# Side-chain replacements in a minibinder against a Hydrotalea DUF1572 protein

The target was a DUF1572 domain-containing protein from Hydrotalea: MAMAGKIIVMVDDIQQALVQTCLFYWQENVKKTEYCFTLLSEQQVWQQYNTVSNSIGNLVLHLCGNISQYILATLGAQGFQRNRNAEFEQKPQLSKAALLKQLNAVLEAAVQIANNCSSDCLLKNYSVQIYEMSGIAILVHVTEHFSYHTGQIALLTKQMTGKDLGFYAFLT

The starting binder had 80 residues: GAAEFLQRLQALRNDPAALRAFLDERRGAGSAAAEVLFQLMQDVADRDGSGIPPAERFELQMRQVSPENKQVVEDALARE

A model of the two together, with the target as the first chain:
Amino acid sequence: MAMAGKIIVMVDDIQQALVQTCLFYWQENVKKTEYCFTLLSEQQVWQQYNTVSNSIGNLVLHLCGNISQYILATLGAQGFQRNRNAEFEQKPQLSKAALLKQLNAVLEAAVQIANNCSSDCLLKNYSVQIYEMSGIAILVHVTEHFSYHTGQIALLTKQMTGKDLGFYAFLT
Amino acid sequence: GAAEFLQRLQALRNDPAALRAFLDERRGAGSAAAEVLFQLMQDVADRDGSGIPPAERFELQMRQVSPENKQVVEDALARE
């Protein structure tokens, strides 16, 4: 009885540390993406270097789709009909501001859902895409996926602008 | 049949564009195994991977697939 209560408290602490760590990287990734957007023109956001690469605009739409499917629809049990192919269609009518507004709106909802996840919700298994994943696995997946594409956005931004992004300037 | 499906997967394993096209054609024709494999390939390609993942990574990815979809693929791949 007392040992079971101590184990439950320790599990809650670990899960809260996991959630807060994921949220830290989500916020860091959004800030990096926003900074990249301050350096890019409207045309550069939709530039596609070749037929096998993605524009930055498409990467942002893809991030919105992934976060919506895995967090909002699955952990949040909200309705969401994803069209993954549409995420990779050129949409130059969407401005930089509209893209960031959409990403921030999706992320704000995702943060609320993650902050309100109980231990039971984090340990439960969910069906998402072709997968069956725990709530913990979903959080880690979204964090990894978001960071991966933020790295691509940053690399493309440096290639297009020739600017050091200054992420390390505070270290010197 | 199943033997032809496996043979085409093996023949195309080093040609990601052709493999993706083959799986997309088979999923459009109603192959449930091709649907699962197509989505796995999309996830590999999403991280700038190519074609069929190496055997060890393929097995790890299959562990995350739902029991129902795992069975669909295993049934299609195990028939010889």

The target site combined a largely polar helical surface (His62, Arg84, His141, Glu144, His145, Tyr148, His149 and Gln152) with a loop and strand running from Gln129 to Met133. The binder faced it with helices 3 and 4 and the following loop.

All structures and effects on binding were computational predictions, not experimental measurements. Each design was made from and compared with the parent, the best design up to that point.

## 1. R47I

Binder Arg47, in helix 3, formed a salt bridge with target Glu144, packed against His145 and Tyr148, and shared a backbone hydrogen bond with Tyr148. With isoleucine there, the design ranked lower. It could not be placed reliably, perhaps because a short, nonpolar side chain offered Glu144 no partner.

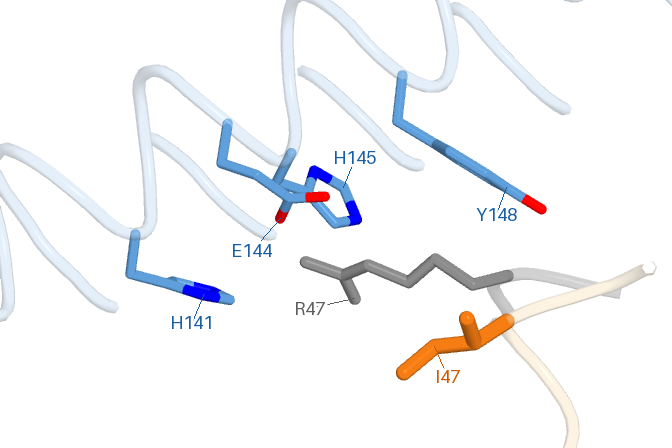
R47I is shown with the old side chain gray, the new one orange, and target His141, Glu144, His145 and Tyr148 blue. The close-ups each come from a single predicted structure, whose polar contacts are dashed; only those that persist from model to model count as bonds in the text.

## 2. R47Q

Glutamine replaced the same arginine, removing the charge paired with target Glu144. Predicted affinity was essentially unchanged, and the parent was kept. Gln47 hydrogen-bonded to Glu144 and retained the Tyr148 contacts, while binder Gln39 gained a hydrogen bond to target Gln129. The salt bridge therefore seemed dispensable.

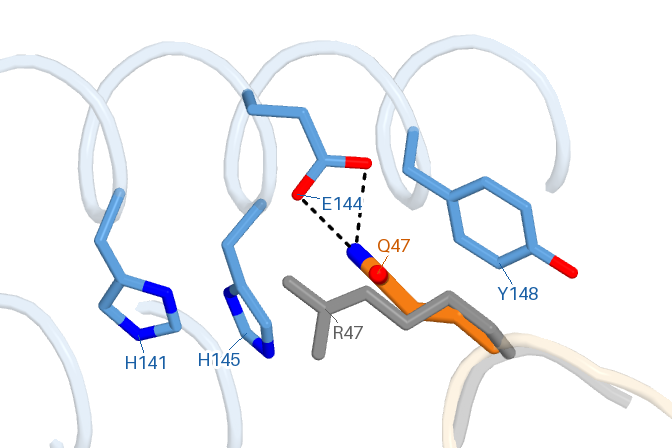
R47Q is shown with target Glu144, His145 and Tyr148.

## 3. N69W

Binder Asn69, in helix 5, only grazed target Ile130. Computed binding went down sharply with tryptophan. No dependable binding geometry emerged, so the large ring may have lacked room.

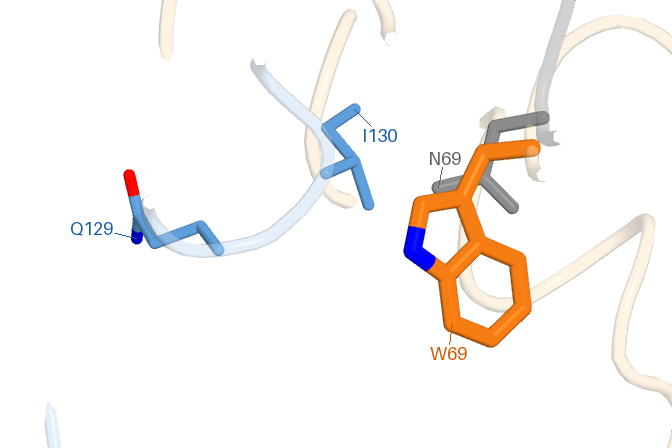
N69W appears beside target Gln129 and Ile130.

## 4. R47Y

Tyrosine took the place of binder Arg47 against target Glu144, His145 and Tyr148. Predicted affinity rose, and this design became the parent. Tyr47 preserved the packing and backbone bond, and both hydrogen-bonded to and rested against Glu144. Binder Gln39 gained a hydrogen bond to target Gln129, and binder Asp48 a backbone bond to Tyr148. A long aromatic side chain with a polar tip probably suited this mix of rings and a carboxylate.

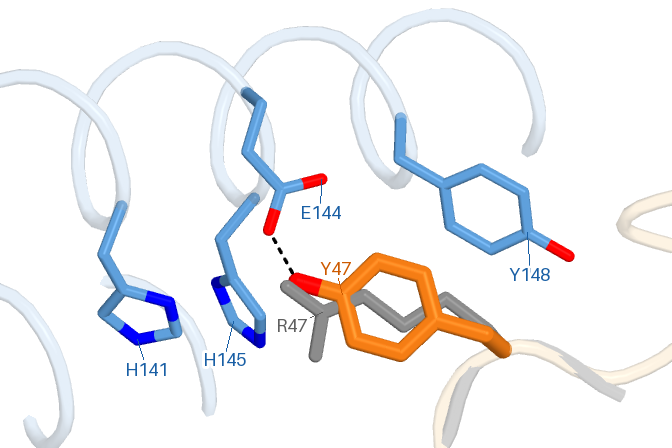
R47Y is shown with target Glu144, His145 and Tyr148.

## 5. D43S/S66R

In the parent, Asp43 of helix 3 formed a salt bridge with target Arg84, hydrogen-bonded to Gln129 and Tyr131, and packed against Tyr131. Binder loop residue Ser66 paired backbone to backbone with target Ile130. The double replacement was computed to be unfavorable. Arg66 added contacts with target Ser127 and Gln129 through Glu132, but Ser43 kept only the Tyr131 hydrogen bond. Losses at position 43 may have outweighed the gains, although neither replacement was tested alone.

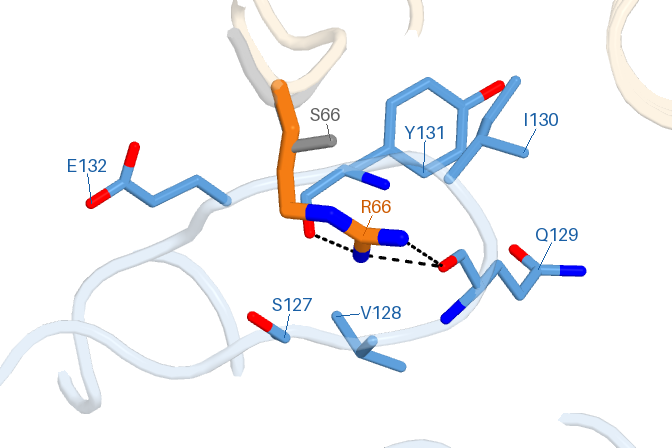
S66R is drawn with target Ser127 through Glu132.

## 6. Q64V

Binder Gln64, in helix 4, lay against target Tyr131 and bonded backbone to backbone with Glu132. Predicted affinity fell steeply with valine, and the binder's placement became uncertain. A short, β-branched side chain may have reached Tyr131 poorly or strained the helix end.

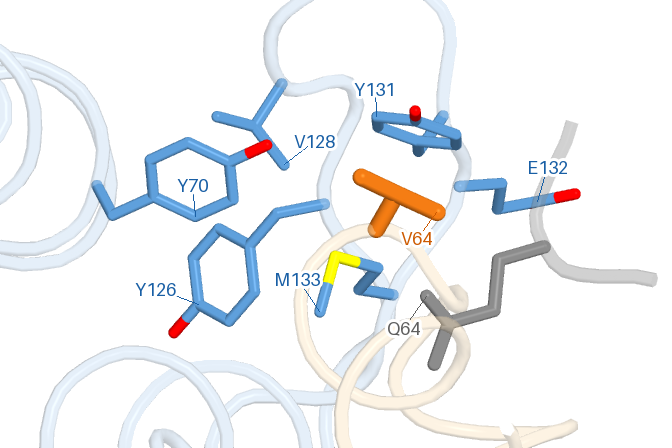
Q64V is overlaid on the parent's pose near target Tyr131, Glu132 and Met133.

## 7. V65L/N69I

Binder loop residue Val65 packed against target Tyr131, and the parent's Asn69 hydrogen-bonded to the backbone of target Ile130. The design ranked far lower and yielded no trustworthy complex. Isoleucine cannot make that side-chain bond and leucine is bulkier than valine, so either could have been responsible.

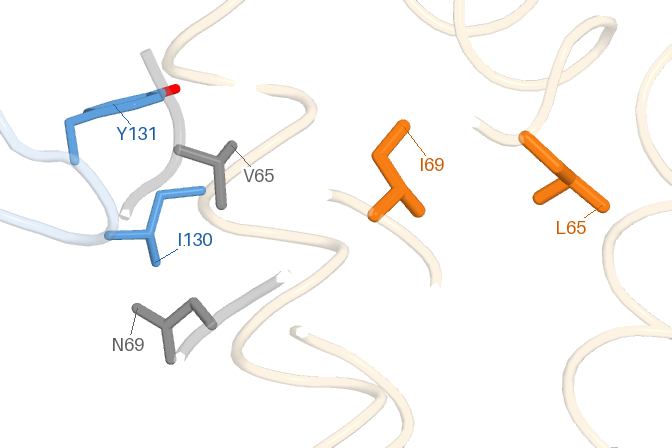
V65L/N69I is overlaid on the parent's pose beside target Ile130 and Tyr131.

## 8. S50Y

Binder Ser50, in helix 3, made marginal contact with target Tyr148. Tyrosine decreased predicted affinity. The ring found no lasting partner, although binder Pro67 gained packing against target Glu132. These contacts did not explain the decrease.

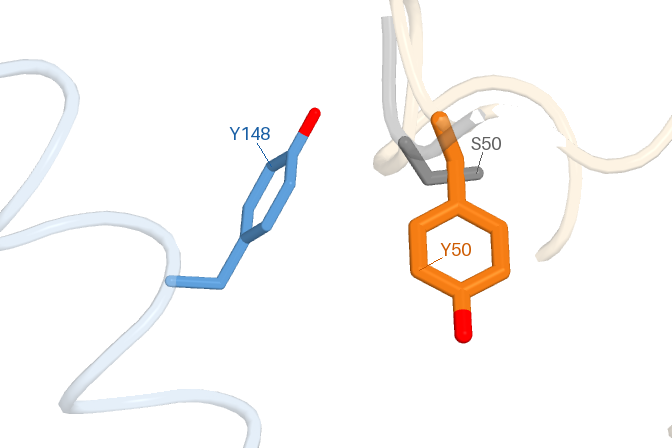
S50Y appears with target Tyr148.

## 9. Q61W

Binder Gln61, in helix 4, brushed target Tyr131. Tryptophan left computed binding about level and was not carried forward. Its contact with Tyr131 was equally faint, and binder Asp48 lost its backbone bond to target Tyr148. The added bulk apparently supplied no useful packing.

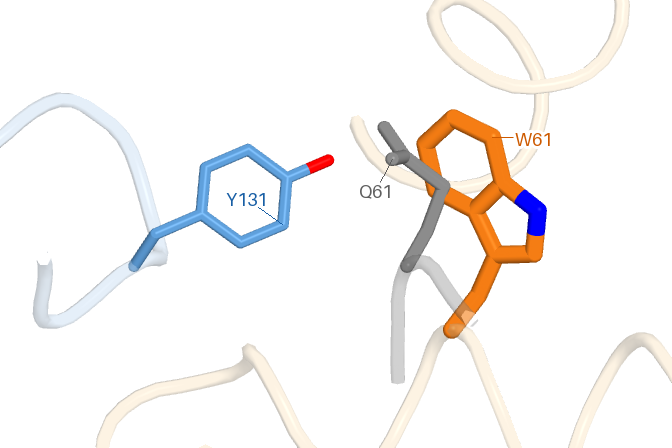
Q61W appears with target Tyr131.

## 10. D43K/P67S

Binder Asp43 engaged target Arg84, Gln129 and Tyr131, whereas binder Pro67, in helix 5, scarcely reached target Glu132. Together the replacements caused a large fall in predicted affinity. The complex could not be modeled with confidence. Repulsion between lysine and Arg84 was a plausible cause, but loss of the rigid proline could also have contributed.

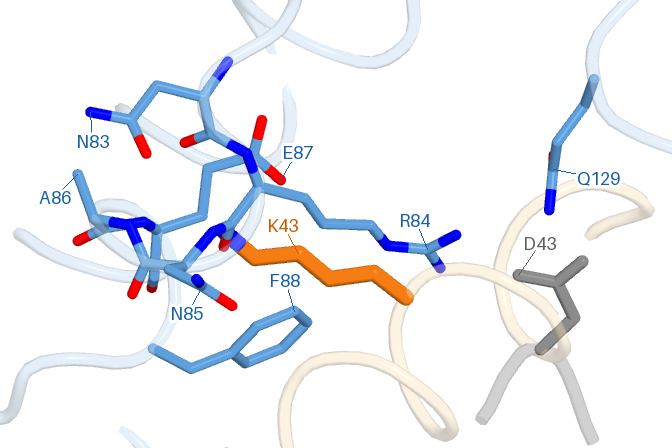
D43K is overlaid on the parent's pose near target Arg84 and Gln129.

## 11. N14R/Q64R

Binder loop residue Asn14 had no consistent target contact, while binder Gln64 met target Tyr131 and the Glu132 backbone. This design ranked higher, and both replacements were carried forward. Arg14 packed against target Val52, and Arg64 stayed against Tyr131, though the Glu132 backbone bond was absent from this model. Arginine's reach may have helped at either position, but the contributions were not separated.

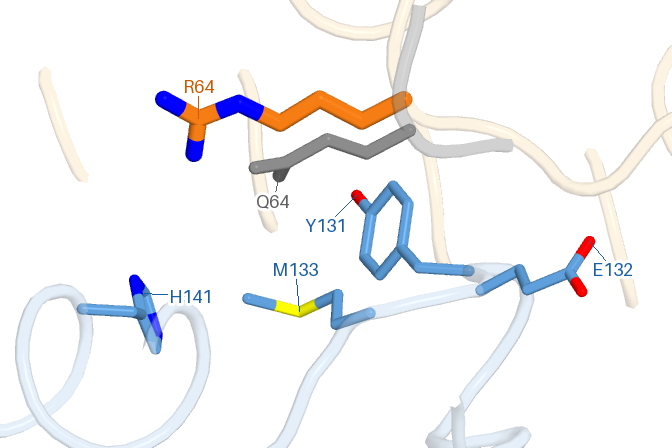
Q64R is shown with target Tyr131, Glu132, Met133 and His141.

## 12. G49D

Binder Gly49, in helix 3, shared a backbone hydrogen bond with target Tyr148. Computed binding went up with aspartate, making this the new parent. Asp49 kept that bond and added a hydrogen bond to target Gln152. Binder Asp46 also gained a backbone bond to Tyr148, and binder Arg64 packed against target Met133. The carboxylate probably helped by reaching an amide that glycine could not.

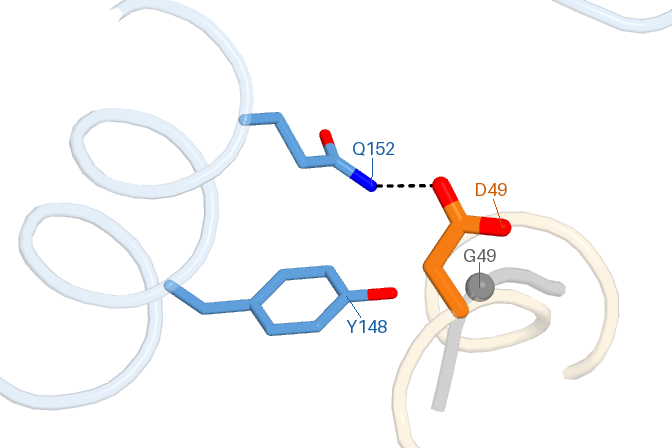
G49D is drawn with target Tyr148 and Gln152.

## 13. S66F

Binder Ser66 contacted target Ile130 through their backbones. Phenylalanine was computed to be strongly unfavorable and left the binding mode unresolved. A rigid ring may have interfered with the close approach of the two backbones.

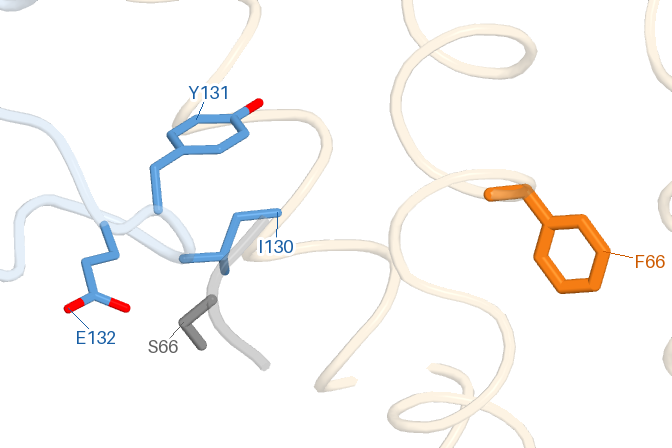
S66F is overlaid on the parent's pose near target Ile130, Tyr131 and Glu132.

## 14. Q61E

In this parent, binder Gln61 hydrogen-bonded to target Tyr131. Predicted affinity decreased greatly with glutamate. The bond survived, so the contacts gave no explanation. One possibility was the cost of adding negative charge to an already acidic binder face.

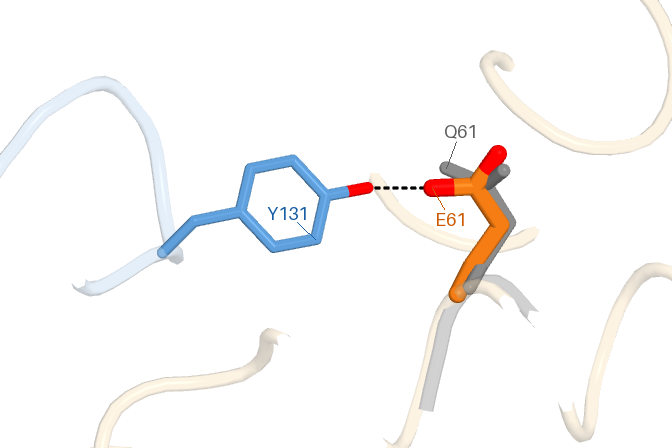
Q61E appears beside target Tyr131.

## 15. L40M

Binder Leu40, in helix 3, rested against target Ile130. The methionine design ranked lower. Met40 touched the same residue, leaving the cause unclear, though a more flexible side chain may cost more to hold in place.

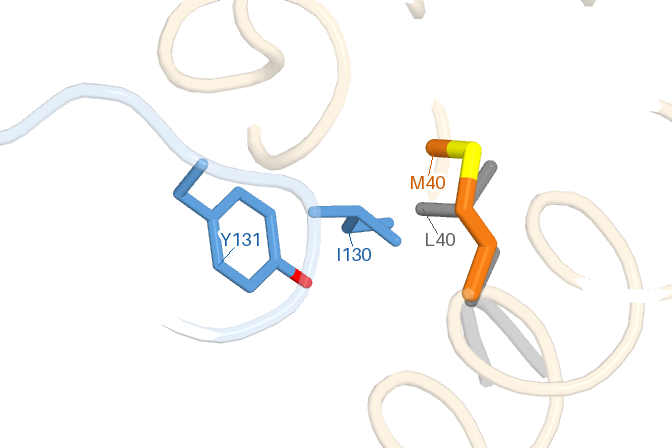
L40M is shown with target Ile130 and Tyr131.

## 16. Y47H

Binder Tyr47 hydrogen-bonded to target Glu144 and packed against it and Tyr148. With histidine, computed binding went down markedly. His47 retained those contacts, but binder Asp46 and Asp49 lost their backbone bonds to Tyr148, with Asp49 gaining a different hydrogen bond to it. The smaller ring may have changed how helix 3 was seated.

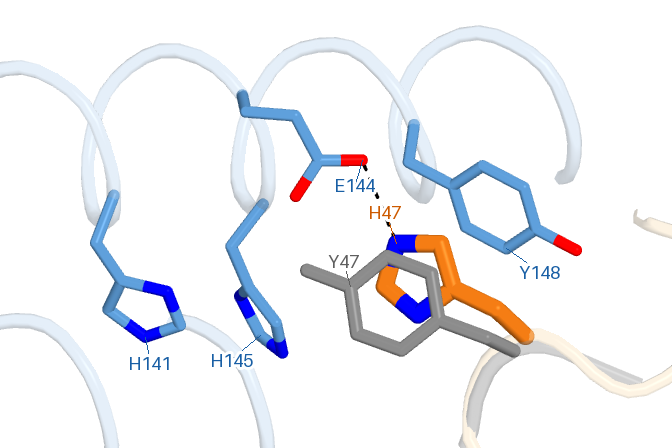
Y47H is drawn with target Glu144, His145 and Tyr148.

## 17. V65T

Threonine replaced binder Val65, which packed against target Tyr131. Predicted affinity fell sharply. Thr65 only skimmed target Ile130 and Tyr131. Binder Asp46 and Asp49 again lost their backbone bonds to target Tyr148, which instead gained another hydrogen bond from Asp49 and packing from binder Ser50. Because valine and threonine are similar in shape, exchanging a methyl for a hydroxyl probably spoiled a hydrophobic contact.

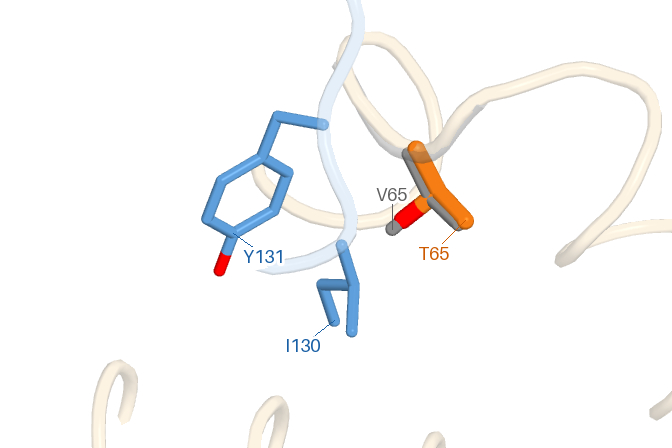
V65T appears beside target Ile130 and Tyr131.

## Final design and target preferences

Design 12, carrying N14R/R47Y/G49D/Q64R, was the best overall. It ranked far higher than the start and had a confidently predicted interface.

Its sequence was: GAAEFLQRLQALRRDPAALRAFLDERRGAGSAAAEVLFQLMQDVADYDDSGIPPAERFELQMRRVSPENKQVVEDALARE

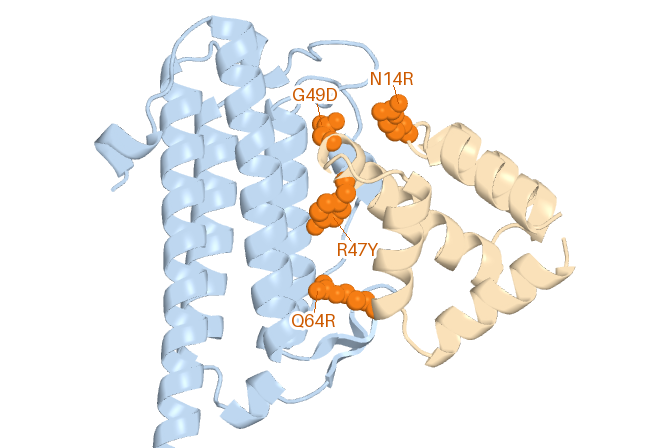
The whole final complex shows the target in pale blue, the binder in pale orange, and side chains differing from the start as orange spheres.

Against the target's helical surface, the predictions favored polar and acidic groups on binder helix 3: Asp43 for target Arg84, Gln129 and Tyr131, and Asp49 for Gln152. Binder Asp46, never varied, hydrogen-bonded to target His62, His145 and His149. At binder position 47, facing Glu144 and Tyr148, tyrosine was preferred to arginine, glutamine, isoleucine and histidine.

Around target Ile130 and Tyr131, the predictions favored nonpolar Leu40 and Val65 on the binder, neutral Gln61, a long side chain at position 64, and compact Ser66 and Asn69 bonded to the target backbone. Binder Arg14 and Arg64 were supported only as a pair.

The models argued against large aromatics at binder positions 50, 66 and 69, negative charge at 61, valine at 64 and polarity at 65. Less certainly, because it was only changed in combination, they also disfavored removing Asp43.